# Nanobody design review: a Streptomyces acyl carrier protein

Target, acyl carrier protein from Streptomyces: MTSHSDTRETLSRLWLNVLDGSAKEQVEDHERFFQCGGNSIGAIRLYMETEERLAVMIDSAEFLGTLAEGDFGDLVKLTNAAADAAASA

Starting nanobody, numbered sequentially along the chain: QVQLVESGGGLVQAGASLRLSCAASGSTSGARFQVTGWYRQAPGKQRELVAAILLDVDIINYADSVKGRFTISRDRAKNMVYLQMNSLKPEDTAVYYCNFDSFKGRRDDESWGQGTQVTVSS

Backbone model:
């Protein structure tokens, strides 16, 4: 079972790894992927790694759309919802 | 396997426009995601991204140096990708490559065209 704090920590690590953001230890909720140097290939890798590492299934258009138009906090909320849904199935 | 053929390059004056085309053929059966786009390489420099489309959701990225001047687009029915290049500058001189990446799991497959030369004279 993946807790919400484990989700945030894992997602933060994957996000930073995709962006080569090794100087940073955490991602703040207001940060936006494409403003932090993200690109389409990075977005795909983040999505695939997130599903794999957290053992969740997330609609790809929803995840990638959140990266394009939302912030890290929105992404955490989306991922937590997917983790909660997987736990109740 | 995807095969890519670029066209539309040439010699133009600064301020002119060009439209590059990329014809794709073949298939990537089983791919979850596909990214297509344009890269360029000037003599003595590393190949750099110009523009890309994440095809399943039409998310587009441009290099900062071309924003507002270049537009990437596609014709899904014809398997064509285009790069409209307006307000061309001498620093846009490069070989332009069409690229296609597909993702089936953790692996990514890359396909590249042979390149088309764009030369912008001052």
């Amino acid at each position: 079972m993946t807790s919400h704090s484990d989700t945030r920590e894992t997602l933060s690590r994957l996000w930073l790894n995709v962006l080569d953001g090794s100087a940073k230890e955490q991602v703040e909720d207001h940060e936006r992927f494409f403003q932090c140097g993200g690109n389409s290939i990075g977005a795909i890798r983040l999505y695939m790694e997130t599903e794999e590492r957290l053992a969740v299934m997330i609609d790809s258009a929803e995840f990638l759309g959140t990266l394009a138009e939302g912030d890290f906090g929105d992404l955490v909320k989306l991922t937590n919802a997917a983790a909660d849904a997987a736990a109740s199935a | 396997q995807v095969q890519l053929v670029e066209s539309g390059g040439g010699l133009v004056q600064a301020g002119a426009s060009l439209r590059l085309s990329c014809a794709a053929s073949g298939s990537t059966s089983g791919a979850r995601f596909q990214v297509t786009g344009w890269y360029r390489q000037a003599p003595g420099k590393q190949r750099e991204l110009v523009a890309a489309i994440l095809l399943d959701v039409d998310i587009i990225n441009y290099a900062d140096s071309v924003k507002g001047r270049f537009t990437i687009s596609r014709d899904r029915a014809k398997n064509m990708v285009y790069l409209q290049m307006n307000s061309l500058k001498p620093e846009d001189t490069a070989v332009y490559y069409c690229n296609f990446d597909s993702f089936k799991g953790r692996r990514d497959d890359e396909s590249w065209g042979q390149g088309t030369q764009v030369t912008v004279s001052s």

Every structure here, and every gain, loss or unchanged result, is computed rather than measured.

## Loop contacts around target Ile41, Ile44 and Leu64

Step 1, Ile59→Val + Asp108→Leu, is predicted to bind better than the starting nanobody, which has no reliable bound model. Val59 in CDR2 now rests against target Leu64 and Ala68, and Leu108 in CDR3 meets target Ile41. Removing a charge beside isoleucine plausibly helps, but neither mutation is tested alone. This design becomes the reference, the best so far, on which further mutations are made.

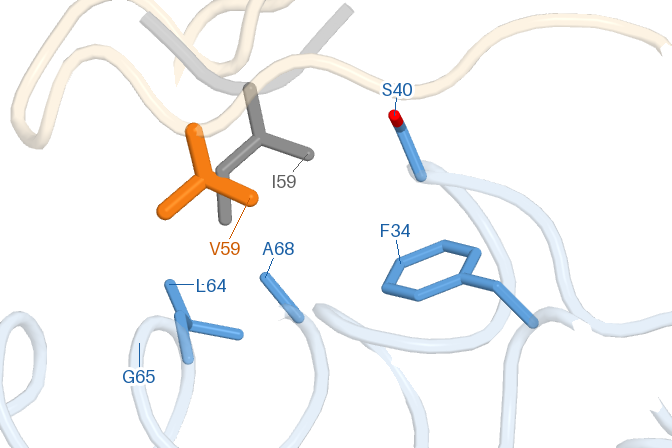
Ile59→Val near target Phe34, Leu64 and Ala68, with the old side chain gray, the new one orange and target residues blue. These views use one predicted model apiece and draw its polar contacts as dashes; the description keeps to bonds found in a majority of the models.

In step 2, Phe33→Val in CDR1, predicted affinity is far lower. The phenylalanine lies against target Ile44, Tyr47, Met48 and Ser60, whereas the variant cannot be placed with confidence. Valine is probably too short to span this largely nonpolar helical surface.

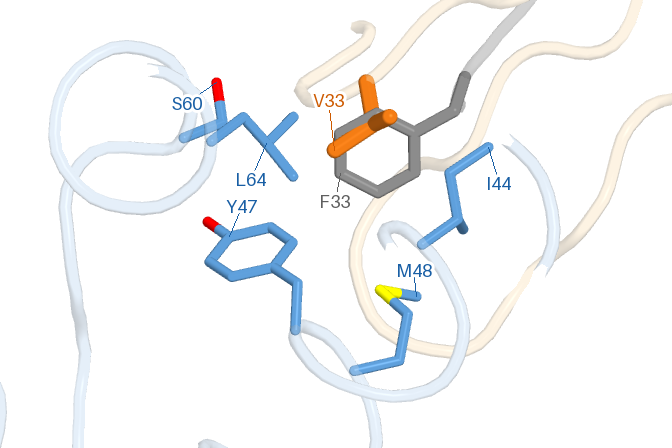
Phe33→Val beside target Ile44, Tyr47 and Met48.

Step 3, Phe33→Pro, is also predicted to bind much worse. The same ring contacts are given up, and no dependable complex emerges. Proline may distort the loop, but the loss of a broad aromatic face would explain both substitutions. Phe33 stays.

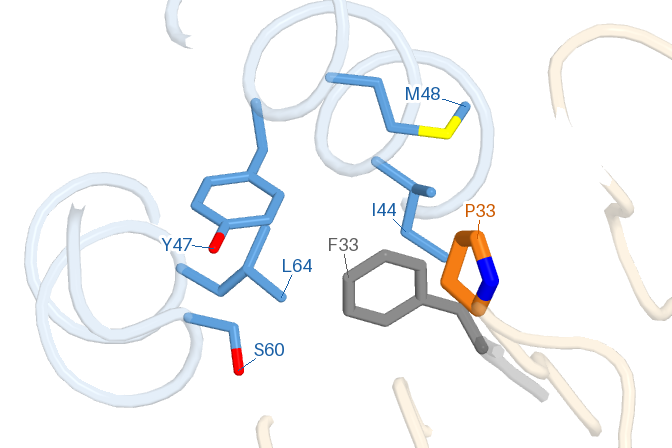
Phe33→Pro, overlaid on the reference pose, near target Ile44, Tyr47 and Met48.

Val59→Asn, step 4, is predicted to be harmless. Valine touches target Leu64 and Ala68, while asparagine keeps only Ala68. This CDR2 site seems to tolerate a small polar group, but with nothing gained the reference keeps valine.

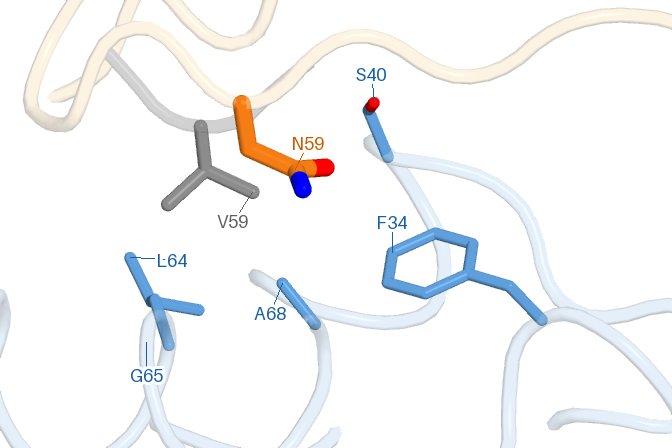
Val59→Asn with target Phe34, Leu64 and Ala68.

With Leu54→His in step 5, predicted affinity is about the same. Histidine covers target Ser40, Ile44 and Leu64 from CDR2 as leucine does, and binder Leu49 picks up target Phe34. The preserved coverage may explain the tolerance. Leu54 is retained.

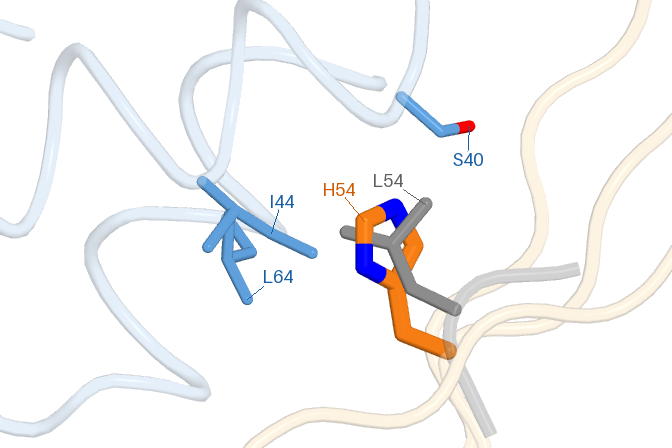
Leu54→His beside target Ser40, Ile44 and Leu64.

## CDR3 and target Met48, Glu49 and Glu52

Step 6, Arg32→Pro + Ala52→Ile + Phe103→Ala + Arg106→Tyr, is predicted to diminish binding. In the reference, Arg32 in CDR1 and Arg106 in CDR3 form salt bridges with target Glu51 and Glu52, respectively. Ala52 in CDR2 grazes target Ser40, and Phe103 in CDR3 sits against target Ile41, Ile44, Arg45 and Met48. The variant has no trustworthy bound model and is dropped. Losing the ring or the charge pairs could be responsible, but the effects cannot be separated.

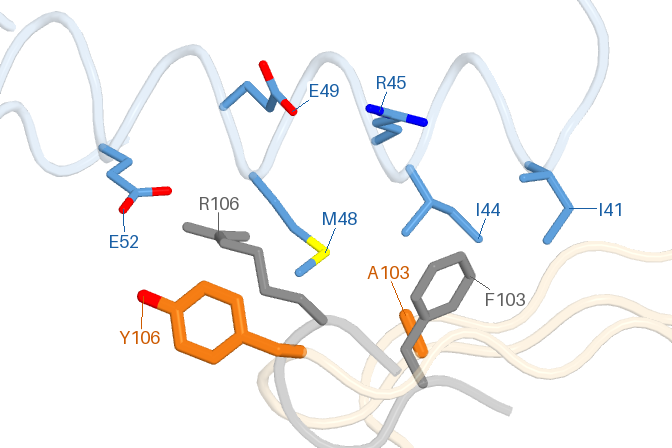
Phe103→Ala + Arg106→Tyr near target Ile41, Ile44, Met48 and Glu52.

Step 7, Gly105→Asp + Arg106→Ser, is predicted to be harmful. Gly105 brushes target Met48, while aspartate finds no stable partner. Ser106 gives up the salt bridge to target Glu52 for a faint touch on Met48. A more negative CDR3 may be ill suited to the nearby target glutamates, and neither mutation is kept.

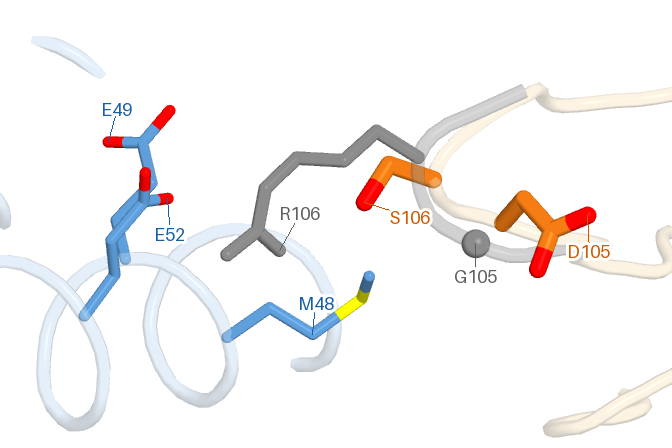
Gly105→Asp + Arg106→Ser with target Met48, Glu49 and Glu52.

Arg106→Phe, step 8, is predicted to boost binding. The salt bridge to target Glu52 gives way to packing across Met48, Glu49 and Glu52, and binder Val59 gains target Phe34. The ring probably covers the methionine and the glutamates' nonpolar stems, which may be worth more than an exposed ion pair. Phe106 enters the reference.

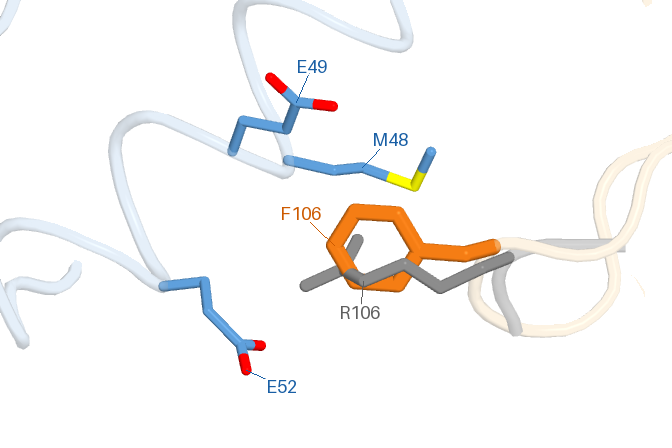
Arg106→Phe beside target Met48, Glu49 and Glu52.

After Phe106→Leu in step 9, predicted affinity is much lower. Leucine holds on to target Met48 but reaches neither glutamate, and binder Val35 loses target Ile41. Hydrophobicity alone appears insufficient here, so the ring stays.

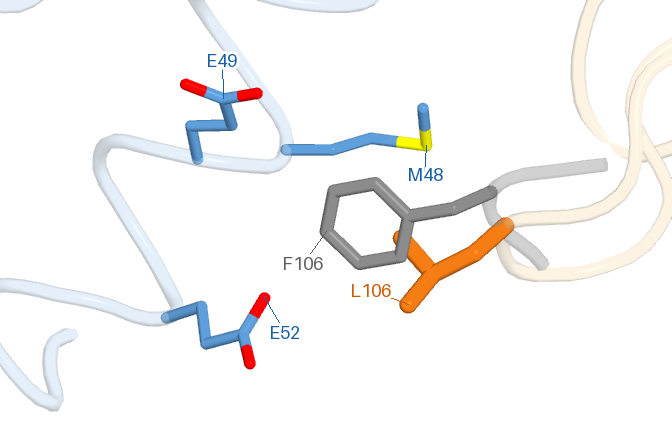
Phe106→Leu with target Met48, Glu49 and Glu52.

Step 10, Val35→Ile + Ala52→Phe + Phe106→Arg + Leu108→Val, is predicted to bind worse. In CDR1, position 35 keeps target Ser40 but trades Ile41 for Ile44. Phe52 presses on target Phe34 and Ser40, where alanine only skims the serine. Arg106 replaces the ring's packing with salt bridges to target Glu49 and Glu52, and Val108 retains target Ile41.

Elsewhere, binder Val59 moves from target Phe34 to Gly65, binder Asp64 hydrogen-bonds to target Gln35, and binder Glu110 meets target Ile41. Binder Phe33 and Val57 both lose target Leu64. The new contacts apparently do not repay the lost packing, though no single mutation can be blamed. The reference stands.

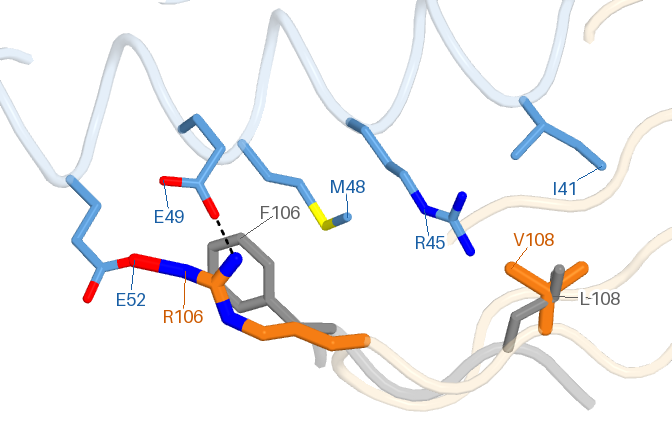
Phe106→Arg + Leu108→Val near target Ile41, Met48, Glu49 and Glu52.

In step 11, Phe106→Met is predicted to diminish binding. Like leucine, methionine touches only target Met48 and leaves Glu49 and Glu52 uncovered. This again suggests that a broad, flat side chain suits the site, and Phe106 remains.

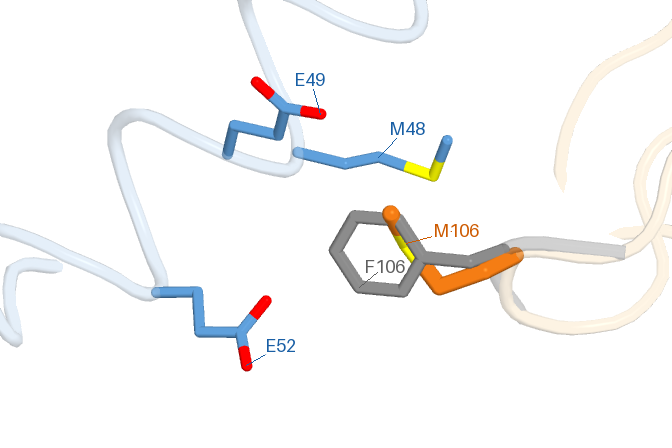
Phe106→Met beside target Met48, Glu49 and Glu52.

Gly105→Tyr, step 12, is predicted to be very harmful. Both residues make only glancing contact with target Met48, so the contacts do not explain the drop. Glycine, which is kept, may allow a CDR3 bend that other residues resist.

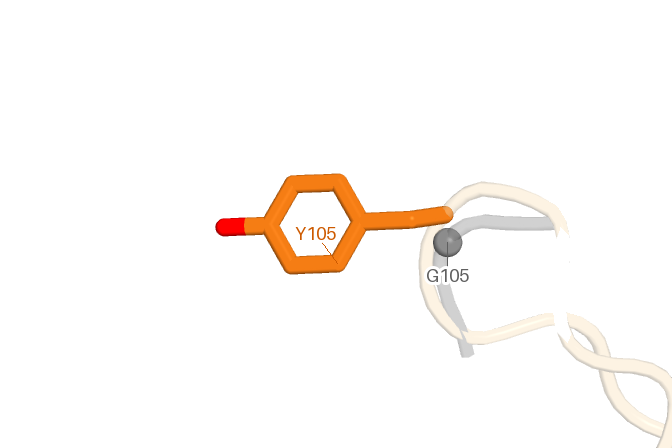
Gly105→Tyr, with no target residue near enough to draw.

## CDR2 and the surface around target Ser40

For step 13, Ala52→Gln, predicted affinity is higher. Alanine scarcely reaches target Ser40, whereas glutamine lies against it and hydrogen-bonds to both its side chain and its backbone. The longer amide seems to supply the reach and polarity this serine can use. Gln52 is carried forward.

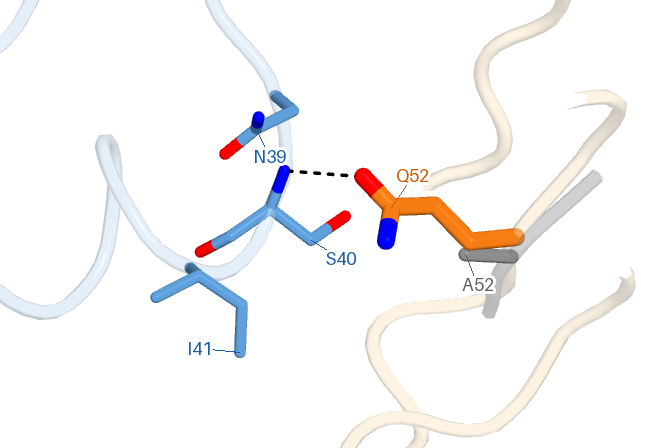
Ala52→Gln with target Asn39, Ser40 and Ile41.

Step 14, Thr36→Met + Leu54→Met + Val57→Phe + Asp109→Ser, is predicted to be helpful. In CDR2, Met54 preserves leucine's contacts with target Ser40, Ile44 and Leu64, while Phe57 adds target Ser60 to valine's Ala61 and Leu64. Binder positions 36 in CDR1 and 109 in CDR3 have no persistent target contact before or after. The wider coverage by Phe57 is a plausible cause, but indirect effects of the others are also possible. All four join the reference.

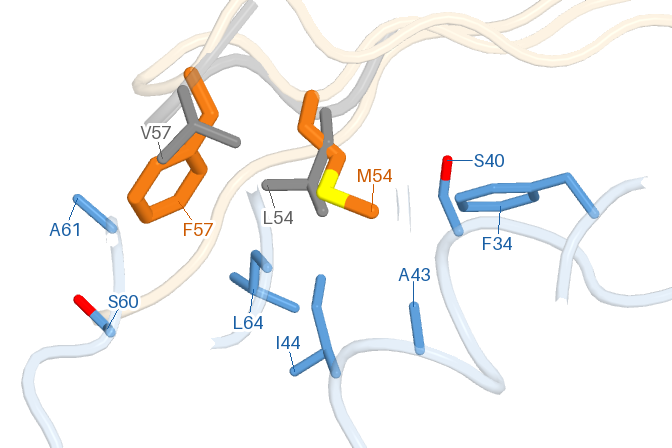
Leu54→Met + Val57→Phe near target Ser40, Ile44, Ser60, Ala61 and Leu64.

Step 15, Arg32→Gln + Gln52→Val + Asn61→Arg + Leu108→Tyr, is predicted to bind far worse. In the reference, Arg32 now hydrogen-bonds to target Tyr47, and Leu108 touches target Ile41. Gln52 and Asn61 in CDR2 both hydrogen-bond to target Ser40, with Asn61 also resting on target Phe34 and Asn39. The variant yields no convincing complex and is set aside. Valine's side chain cannot hydrogen-bond and arginine is much longer than asparagine, so disruption around the serine is one possible cause.

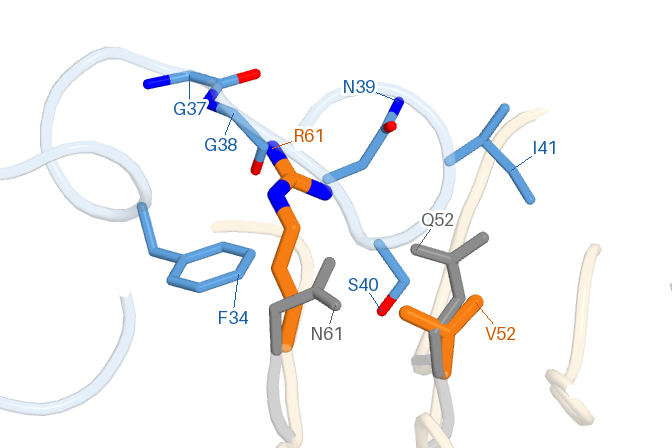
Gln52→Val + Asn61→Arg, overlaid on the reference pose, near target Phe34, Asn39 and Ser40.

## CDR1 and the aromatic contacts of CDR2 and CDR3

Gln34→Lys in CDR1, step 16, leaves predicted binding essentially unchanged. Neither side chain engages the target consistently, which probably explains why the added charge matters little. The reference keeps glutamine.

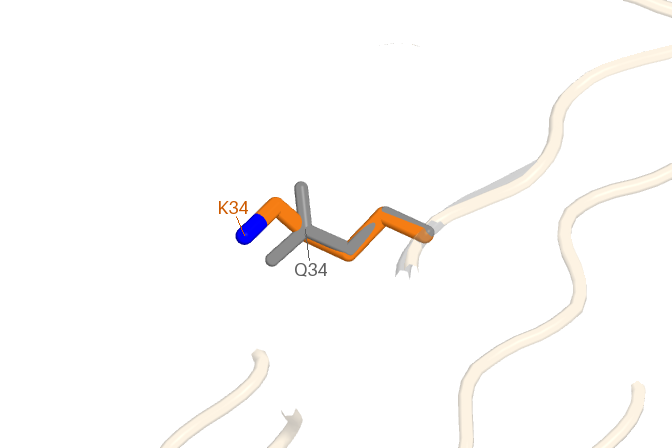
Gln34→Lys, with no target residue close enough to show.

With Arg32→Ala + Phe57→Glu + Phe106→Val + Leu108→Met in step 17, predicted affinity is sharply lower. The mutations remove the hydrogen-bond donor for target Tyr47, the ring on target Ser60, Ala61 and Leu64, and the ring on target Met48, Glu49 and Glu52. They also change the residue against target Ile41. The binding mode becomes uncertain, and none is kept. Shrinking position 106 fits the earlier losses there, although a charge at 57 could also contribute.

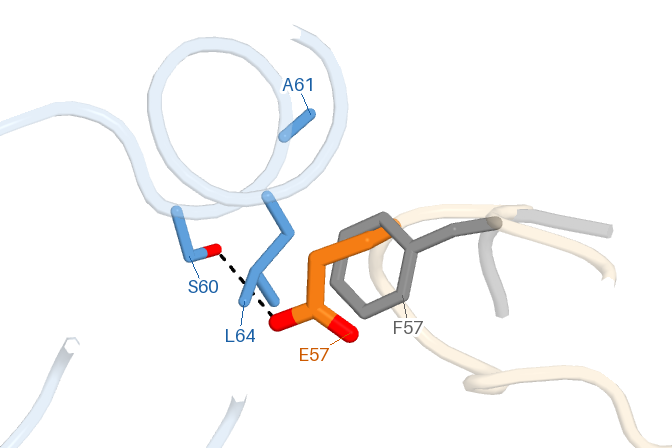
Phe57→Glu beside target Ser60, Ala61 and Leu64.

In step 18, Phe103→Glu is predicted to diminish binding greatly. The CDR3 ring contacts target Ile41, Ile44, Arg45 and Met48, and with glutamate the nanobody has no reliable placement. Despite the nearby arginine, this patch is probably too nonpolar for a carboxylate. Phe103 stays.

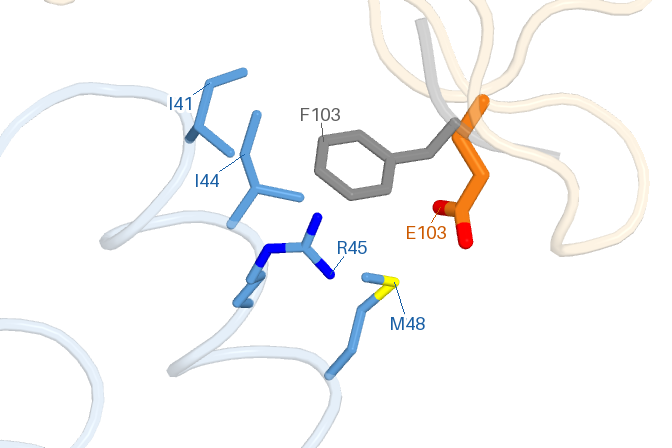
Phe103→Glu, overlaid on the reference pose, with target Ile41, Ile44, Arg45 and Met48.

## The whole interface

The best design is the reference from step 14, which has a confidently modelled interface and is predicted to bind far better than the start. It carries Thr36→Met + Ala52→Gln + Leu54→Met + Val57→Phe + Ile59→Val + Arg106→Phe + Asp108→Leu + Asp109→Ser.

Its sequence: QVQLVESGGGLVQAGASLRLSCAASGSTSGARFQVMGWYRQAPGKQRELVAQIMLDFDVINYADSVKGRFTISRDRAKNMVYLQMNSLKPEDTAVYYCNFDSFKGFRLSESWGQGTQVTVSS

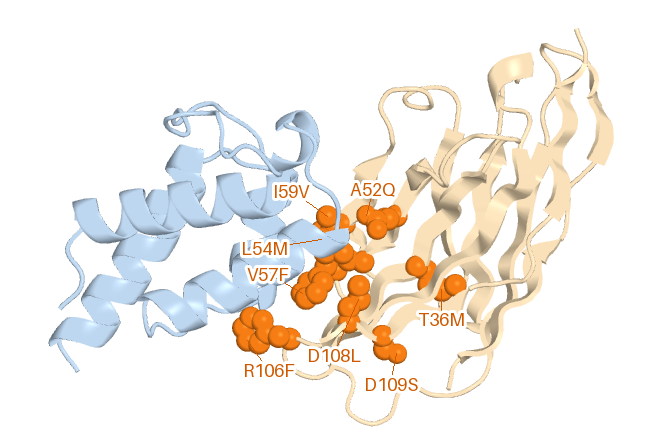
The final complex, with the target pale blue, the binder pale orange and side chains that differ from the start as orange spheres.

The predictions favor aromatic coverage of the target's helical surface. Binder Phe33 and Phe103 share target Ile44 and Met48, and Phe106 extends from that methionine across target Glu49 and Glu52, where it outperforms arginine, leucine and methionine. Binder Met54 and Phe57 against target Leu64, and Leu108 against target Ile41, add nonpolar packing, though each was introduced only in combination.

At target Ser40, the favored partners are hydrogen-bonding amides: binder Gln52, supported by a single mutation, and Asn61, supported mainly by its modelled contacts. There appears to be room for variation at binder positions 34, 54 and 59, each of which tolerates the polar substitution tried.

The predictions argue against smaller side chains at binder position 33, an acid at 103, bulk in place of Gly105, and giving up the ring at 106, even for a salt bridge.